Scientist: The target is a DUF4397 domain-containing protein from Bacteroidota: MKSVKASLFIGLMLFFFASCNKPDSGASEPYPKQVNITYRVSSTMTNSLGLITYDNETGGQSSVSNPALPYSKTITKTVDKYDIITLGYFVNPAQTVKLEIVVDNQVVKSQVYTVPNAAMSYTFQ

The starting binder is a nanobody: QVQLVETGGGLVQAGGSLRLSCAASGNIFGIYLMGWFRQAPGKQRELVAAISSGGNTQYADSVKGRFTISRDNTKGSVYLQMNSLKPEDTAVYYCAANSIGGDDPSTYYWGRGTQVTVSS

How does it sit?

Colleague: Every structure and outcome here is a computed view of the interface, with no laboratory measurement behind it. Numbering is sequential along each chain. The nanobody lies across the target's strands. Its Leu33, Phe37, Leu47 and Ala50 surround target Phe90, its CDR2 reaches target Gln61 and Ser63, and its CDR3 follows target Val115 to Ser121.

Scientist: What does the binder mutation Gln58→Tyr do? This CDR2 glutamine touches target Gly50 and Leu51 and hydrogen-bonds to Ser65 and Asn66.

Colleague: Computed binding goes up sharply, making this the working design. Tyrosine loses the Ser65 hydrogen bond but adds packing against Asn66. Its ring probably covers this patch more fully.

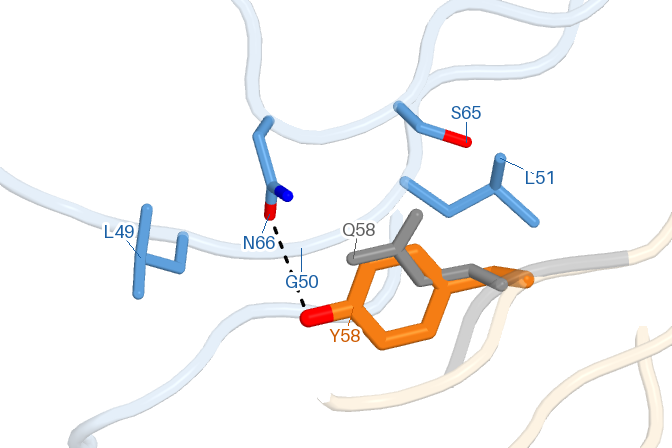
Gln58→Tyr near target Gly50, Leu51 and Asn66, with the old side chain gray, the new orange and target residues blue. Throughout, dashed lines are the polar contacts of just the one model drawn; a bond that most other predictions lack is treated as absent in the text.

Scientist: And Gly54→Ser, where the backbone hydrogen-bonds to target Gln61?

Colleague: The mutant is predicted to bind more weakly, so glycine stays. Serine loses that bond and only grazes Gln61. The loop may need glycine's flexibility.

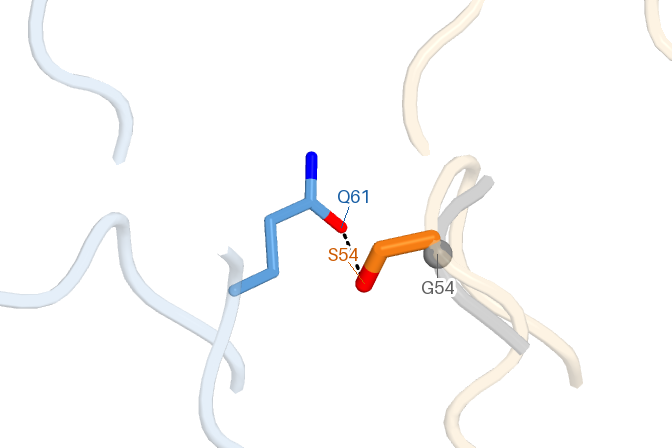
Gly54→Ser beside target Gln61.

Scientist: In CDR3, Ile100 touches target Ser121 and Tyr108 touches target Val115. What about Ile100→Tyr with Tyr108→Leu?

Colleague: The pair scores below the working design. The new residues add target Thr86 and Pro116 respectively, but binder Leu33, Leu47 and Tyr58 lose contacts. Neither mutation can be blamed alone.

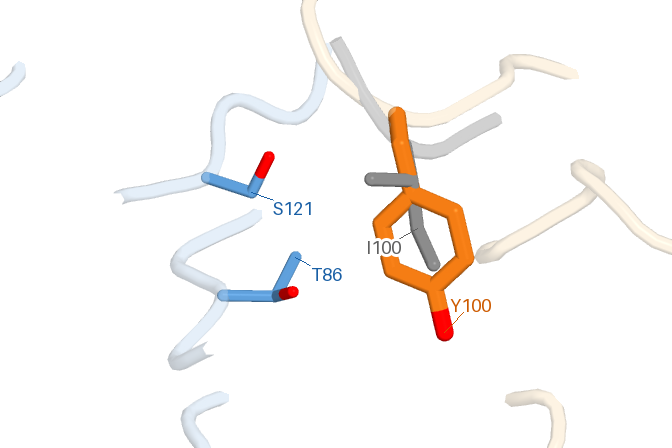
Ile100→Tyr near target Thr86 and Ser121.

Scientist: What about Tyr32→Phe with Gly101→Arg? In CDR1, Tyr32 rests against target Thr53, Gln61, Thr86 and Gly88 and hydrogen-bonds to Asp55. In CDR3, Gly101 has no lasting contact.

Colleague: Together they are predicted to improve binding, and both are kept. Phenylalanine loses the Asp55 bond and adds target Ala119, while arginine finds no stable partner. The contacts leave the gain unexplained.

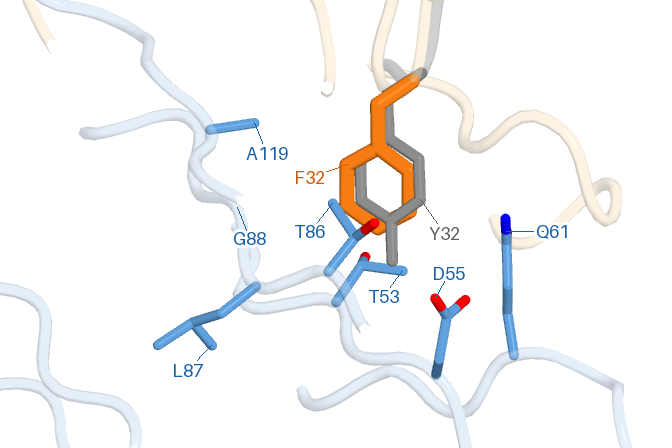
Tyr32→Phe among target Thr53, Asp55, Thr86 and Ala119.

Scientist: And Asn98→Leu? This CDR3 asparagine hydrogen-bonds to target Asn117 and the Ala118 backbone.

Colleague: Computed binding goes down steeply, so asparagine stays. Leucine touches both residues and target Phe90 but makes none of those bonds. Packing apparently cannot replace them.

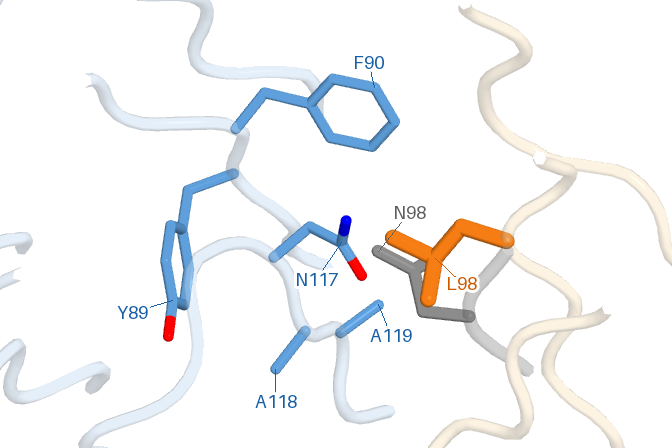
Asn98→Leu near target Phe90, Asn117 and Ala118.

Scientist: Suppose Phe32→Tyr comes with Ile100→Val. Both old residues touch target Thr86, and the ring also meets Thr53, Gln61, Gly88 and Ala119.

Colleague: That mutant is predicted to bind more tightly and becomes the working design. Tyrosine regains its bond to target Asp55, and valine lies against target Ala119, Met120 and Ser121. Either change could account for the gain.

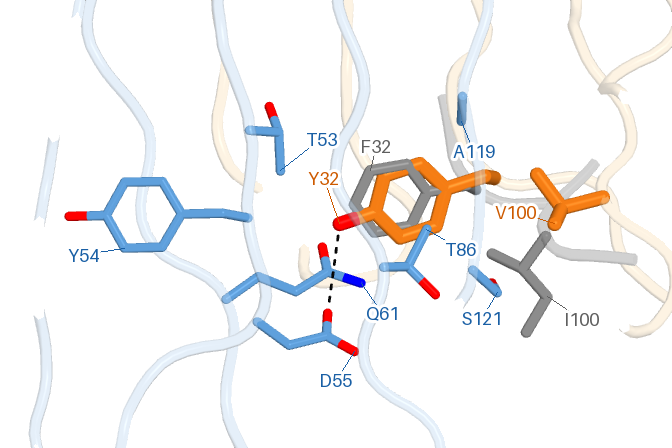
Phe32→Tyr and Ile100→Val with target Asp55, Thr86, Ala119 and Ser121.

Scientist: In CDR1, Leu33 sits against target Thr53, Gly88, Tyr89 and Phe90. How does Leu33→Phe fare?

Colleague: It scores far below the working design. The ring leaves Phe90 for target Asn117 and Ala118, and binder Phe37 loses Phe90 too. A rigid, bulky group probably disrupts this cluster.

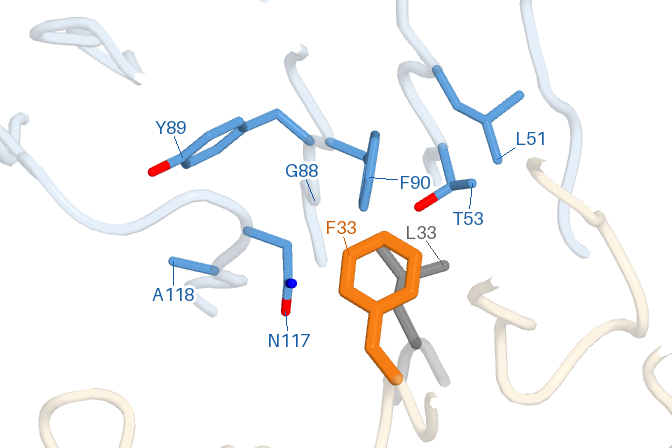
Leu33→Phe among target Thr53, Phe90, Asn117 and Ala118.

Scientist: What about Tyr108→Met, where the ring now covers target Val115, Pro116 and Asn117?

Colleague: It is predicted to impair binding and is dropped. Methionine touches the same residues, so the contacts offer no clear reason.

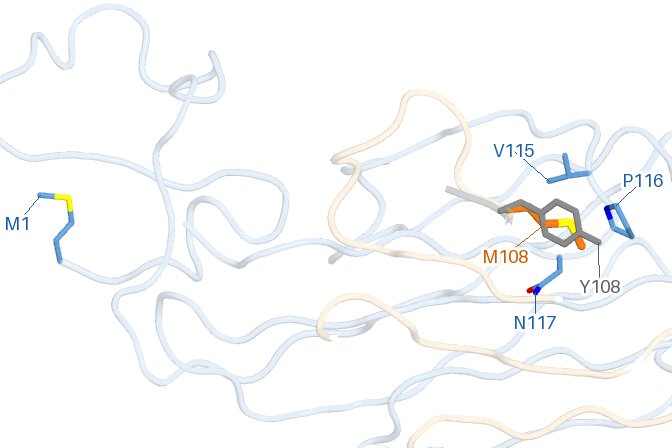
Tyr108→Met beside target Val115, Pro116 and Asn117.

Scientist: And Asn56→Asp with Tyr58→His in CDR2? The asparagine touches target Ser63, and the tyrosine target Gly50, Leu51, Ser65 and Asn66.

Colleague: Computed binding is about level, so neither is kept. Aspartate hydrogen-bonds to Ser63, and histidine to Ser65 and the Gly50 backbone. Lost contacts with target Asn66 and Asn117 may offset these gains.

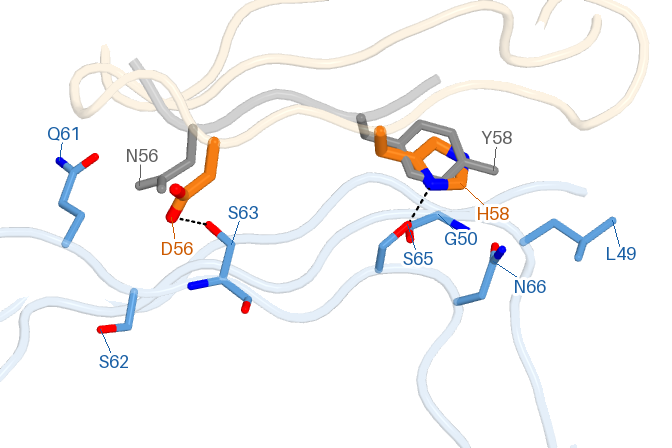
Asn56→Asp and Tyr58→His near target Gly50, Ser63, Ser65 and Asn66.

Scientist: What does Leu33→Met do, given leucine's contacts with target Thr53 and Gly88 through Phe90?

Colleague: The mutant scores above the working design and replaces it. Methionine keeps those contacts and also reaches target Leu51. Its flexible chain seems to fit where phenylalanine's ring cannot.

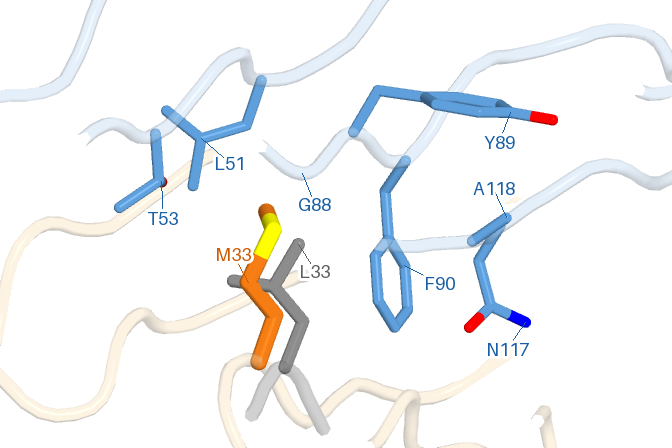
Leu33→Met among target Leu51, Thr53, Gly88 and Phe90.

Scientist: And Ser106→Ala, at a CDR3 position that now has no consistent target contact?

Colleague: Predicted binding hardly moves, and serine stays. Alanine meets target Tyr113, Ala119 and Met120, but this packing apparently adds little.

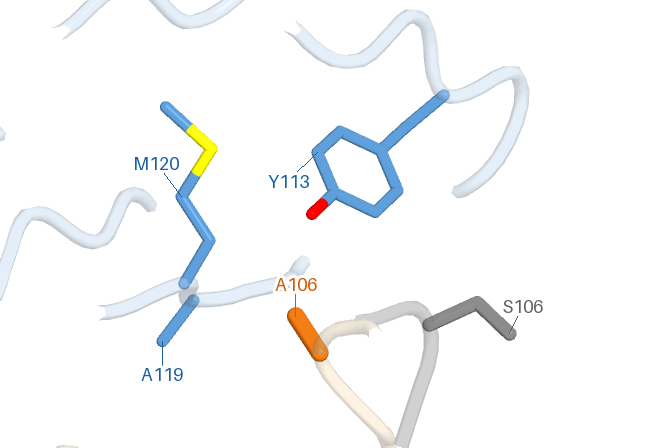
Ser106→Ala near target Tyr113, Ala119 and Met120.

Scientist: Binder Pro105 also lacks a regular partner. What about Pro105→Leu?

Colleague: It scores about the same and is left out. Leucine merely brushes target Lys109, probably too lightly to matter.

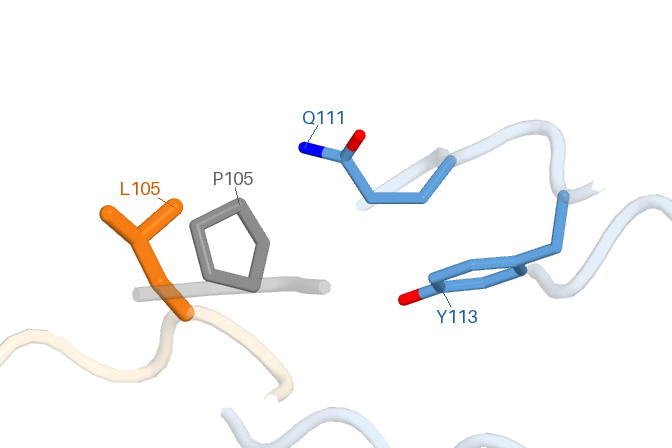
Pro105→Leu with target Gln111 and Tyr113.

Scientist: How about Tyr108→Asn, with the ring currently against target Val115 and Asn117?

Colleague: Computed binding is essentially unchanged, so tyrosine remains. Asparagine keeps both contacts. A ring therefore seems unnecessary here, although methionine is a poorer substitute in the earlier design.

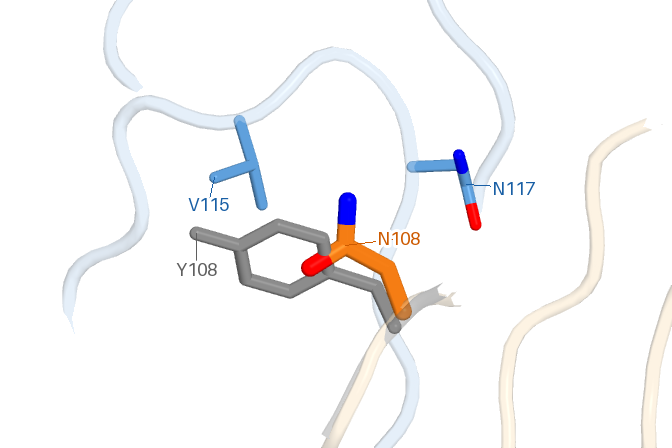
Tyr108→Asn beside target Val115 and Asn117.

Scientist: And Tyr32→Lys? The tyrosine touches target Thr53, Gln61, Gly88 and Ala119 and hydrogen-bonds to Tyr54, Asp55 and Thr86.

Colleague: This mutant is predicted to bind more weakly and is set aside. Lysine retains only packing against Thr86 and forms no salt bridge with Asp55. A slender charged chain probably cannot replace the broad ring.

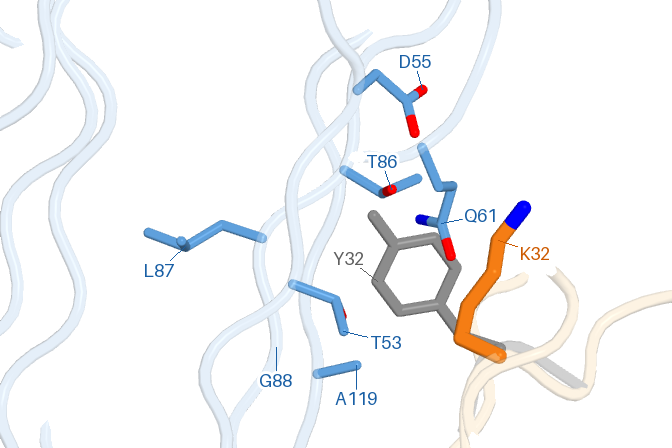
Tyr32→Lys among target Thr53, Asp55, Gln61 and Thr86.

Scientist: What about Asn56→Ser with Ala97→Asn? Binder Asn56 hydrogen-bonds to target Ser63, while Ala97 in CDR3 skims target Phe90 and Asn117.

Colleague: Computed binding goes down, so both are dropped. Serine loses the Ser63 bond, the new asparagine remains marginal, and binder Asn98 loses its bond to target Asn117. Either loss could matter.

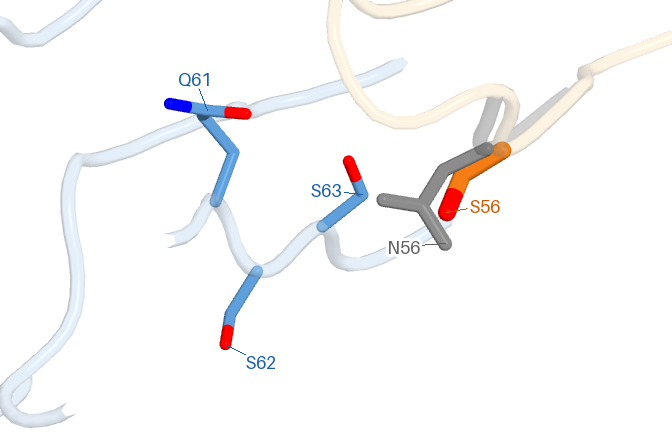
Asn56→Ser beside target Gln61, Ser62 and Ser63.

Scientist: And Ala96→Phe with Tyr108→His in CDR3? The alanine touches target Phe90, the tyrosine target Val115 and Asn117.

Colleague: The pair is predicted to impair binding severely and is discarded. Histidine keeps its position's contacts and phenylalanine adds Asn117, but binder Tyr32 loses hydrogen bonds to target Asp55 and Thr86. Crowding near Phe90 may shift the binder, though neither mutation is isolated.

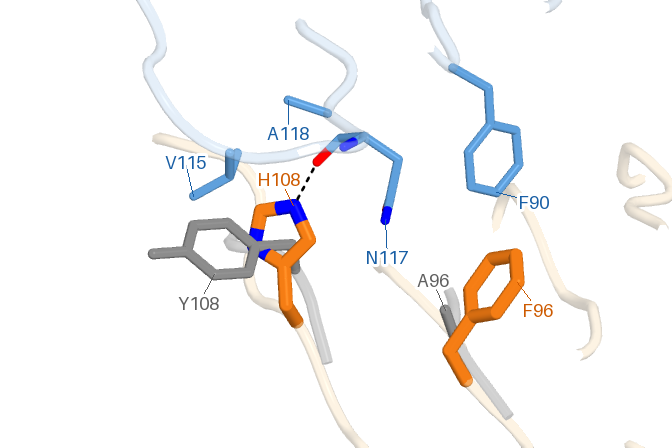
Ala96→Phe and Tyr108→His near target Phe90, Val115 and Asn117.

Scientist: How does Ser53→Asn with Tyr58→Phe fare? The CDR2 serine hydrogen-bonds to target Gln61, and the tyrosine now covers target Leu49 through Leu51.

Colleague: It scores roughly level with the working design, which stays. Asparagine only grazes Gln61, while phenylalanine meets target Gly50, Leu51 and Asn66. The ring may matter more than its hydroxyl.

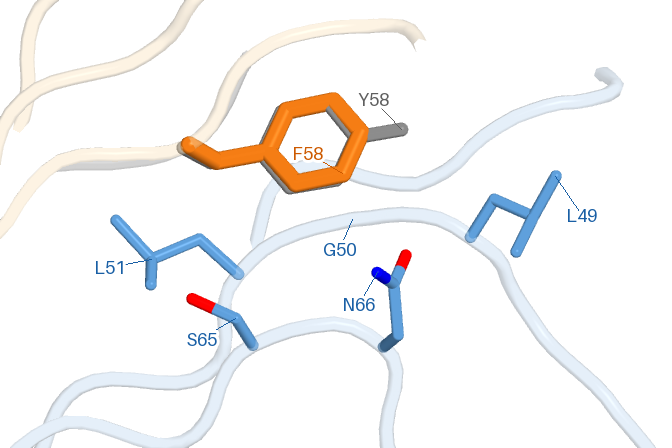
Tyr58→Phe near target Leu49, Gly50, Leu51 and Asn66.

Scientist: Which design is best overall?

Colleague: The one carrying Leu33→Met, Gln58→Tyr, Ile100→Val and Gly101→Arg: QVQLVETGGGLVQAGGSLRLSCAASGNIFGIYMMGWFRQAPGKQRELVAAISSGGNTYYADSVKGRFTISRDNTKGSVYLQMNSLKPEDTAVYYCAANSVRGDDPSTYYWGRGTQVTVSS

It is predicted to bind far more tightly than the start, with a confidently modelled interface.

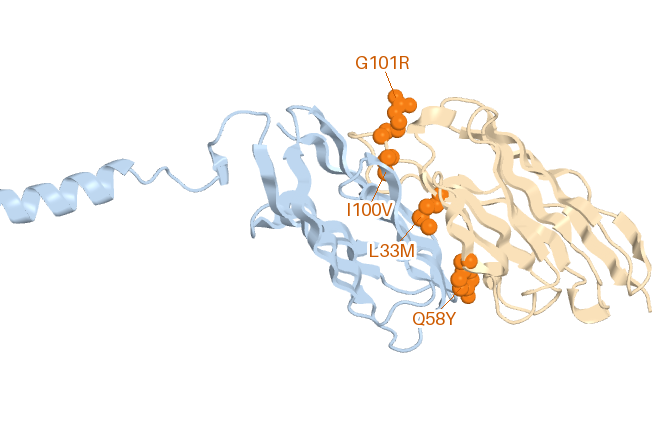
The final complex, with the target pale blue, the binder pale orange and side chains that differ from the start as orange spheres.

Scientist: So what does this target want from a binder?

Colleague: The predictions favor close packing across its strands, supported by well-placed hydrogen bonds. Binder position 58 suits a ring over target Gly50 and Leu51. Position 33 suits flexible, hydrophobic methionine, which joins framework Phe37 and Leu47 around target Phe90. Position 32 suits an aromatic side chain against target Thr53 and Thr86.

They also favor keeping binder Asn98 for its bonds to target Asn117 and Ala118, and binder Gly54 for its backbone bond to target Gln61. Binder Val100 and Arg101 each come from a successful pair, so their separate value is unknown.

They disfavor phenylalanine at 33 and leucine at 98 strongly, and also lysine at 32, serine at 54, methionine at 108 and possibly bulk at 96. Extra contacts from positions 105 and 106 bring no clear predicted gain.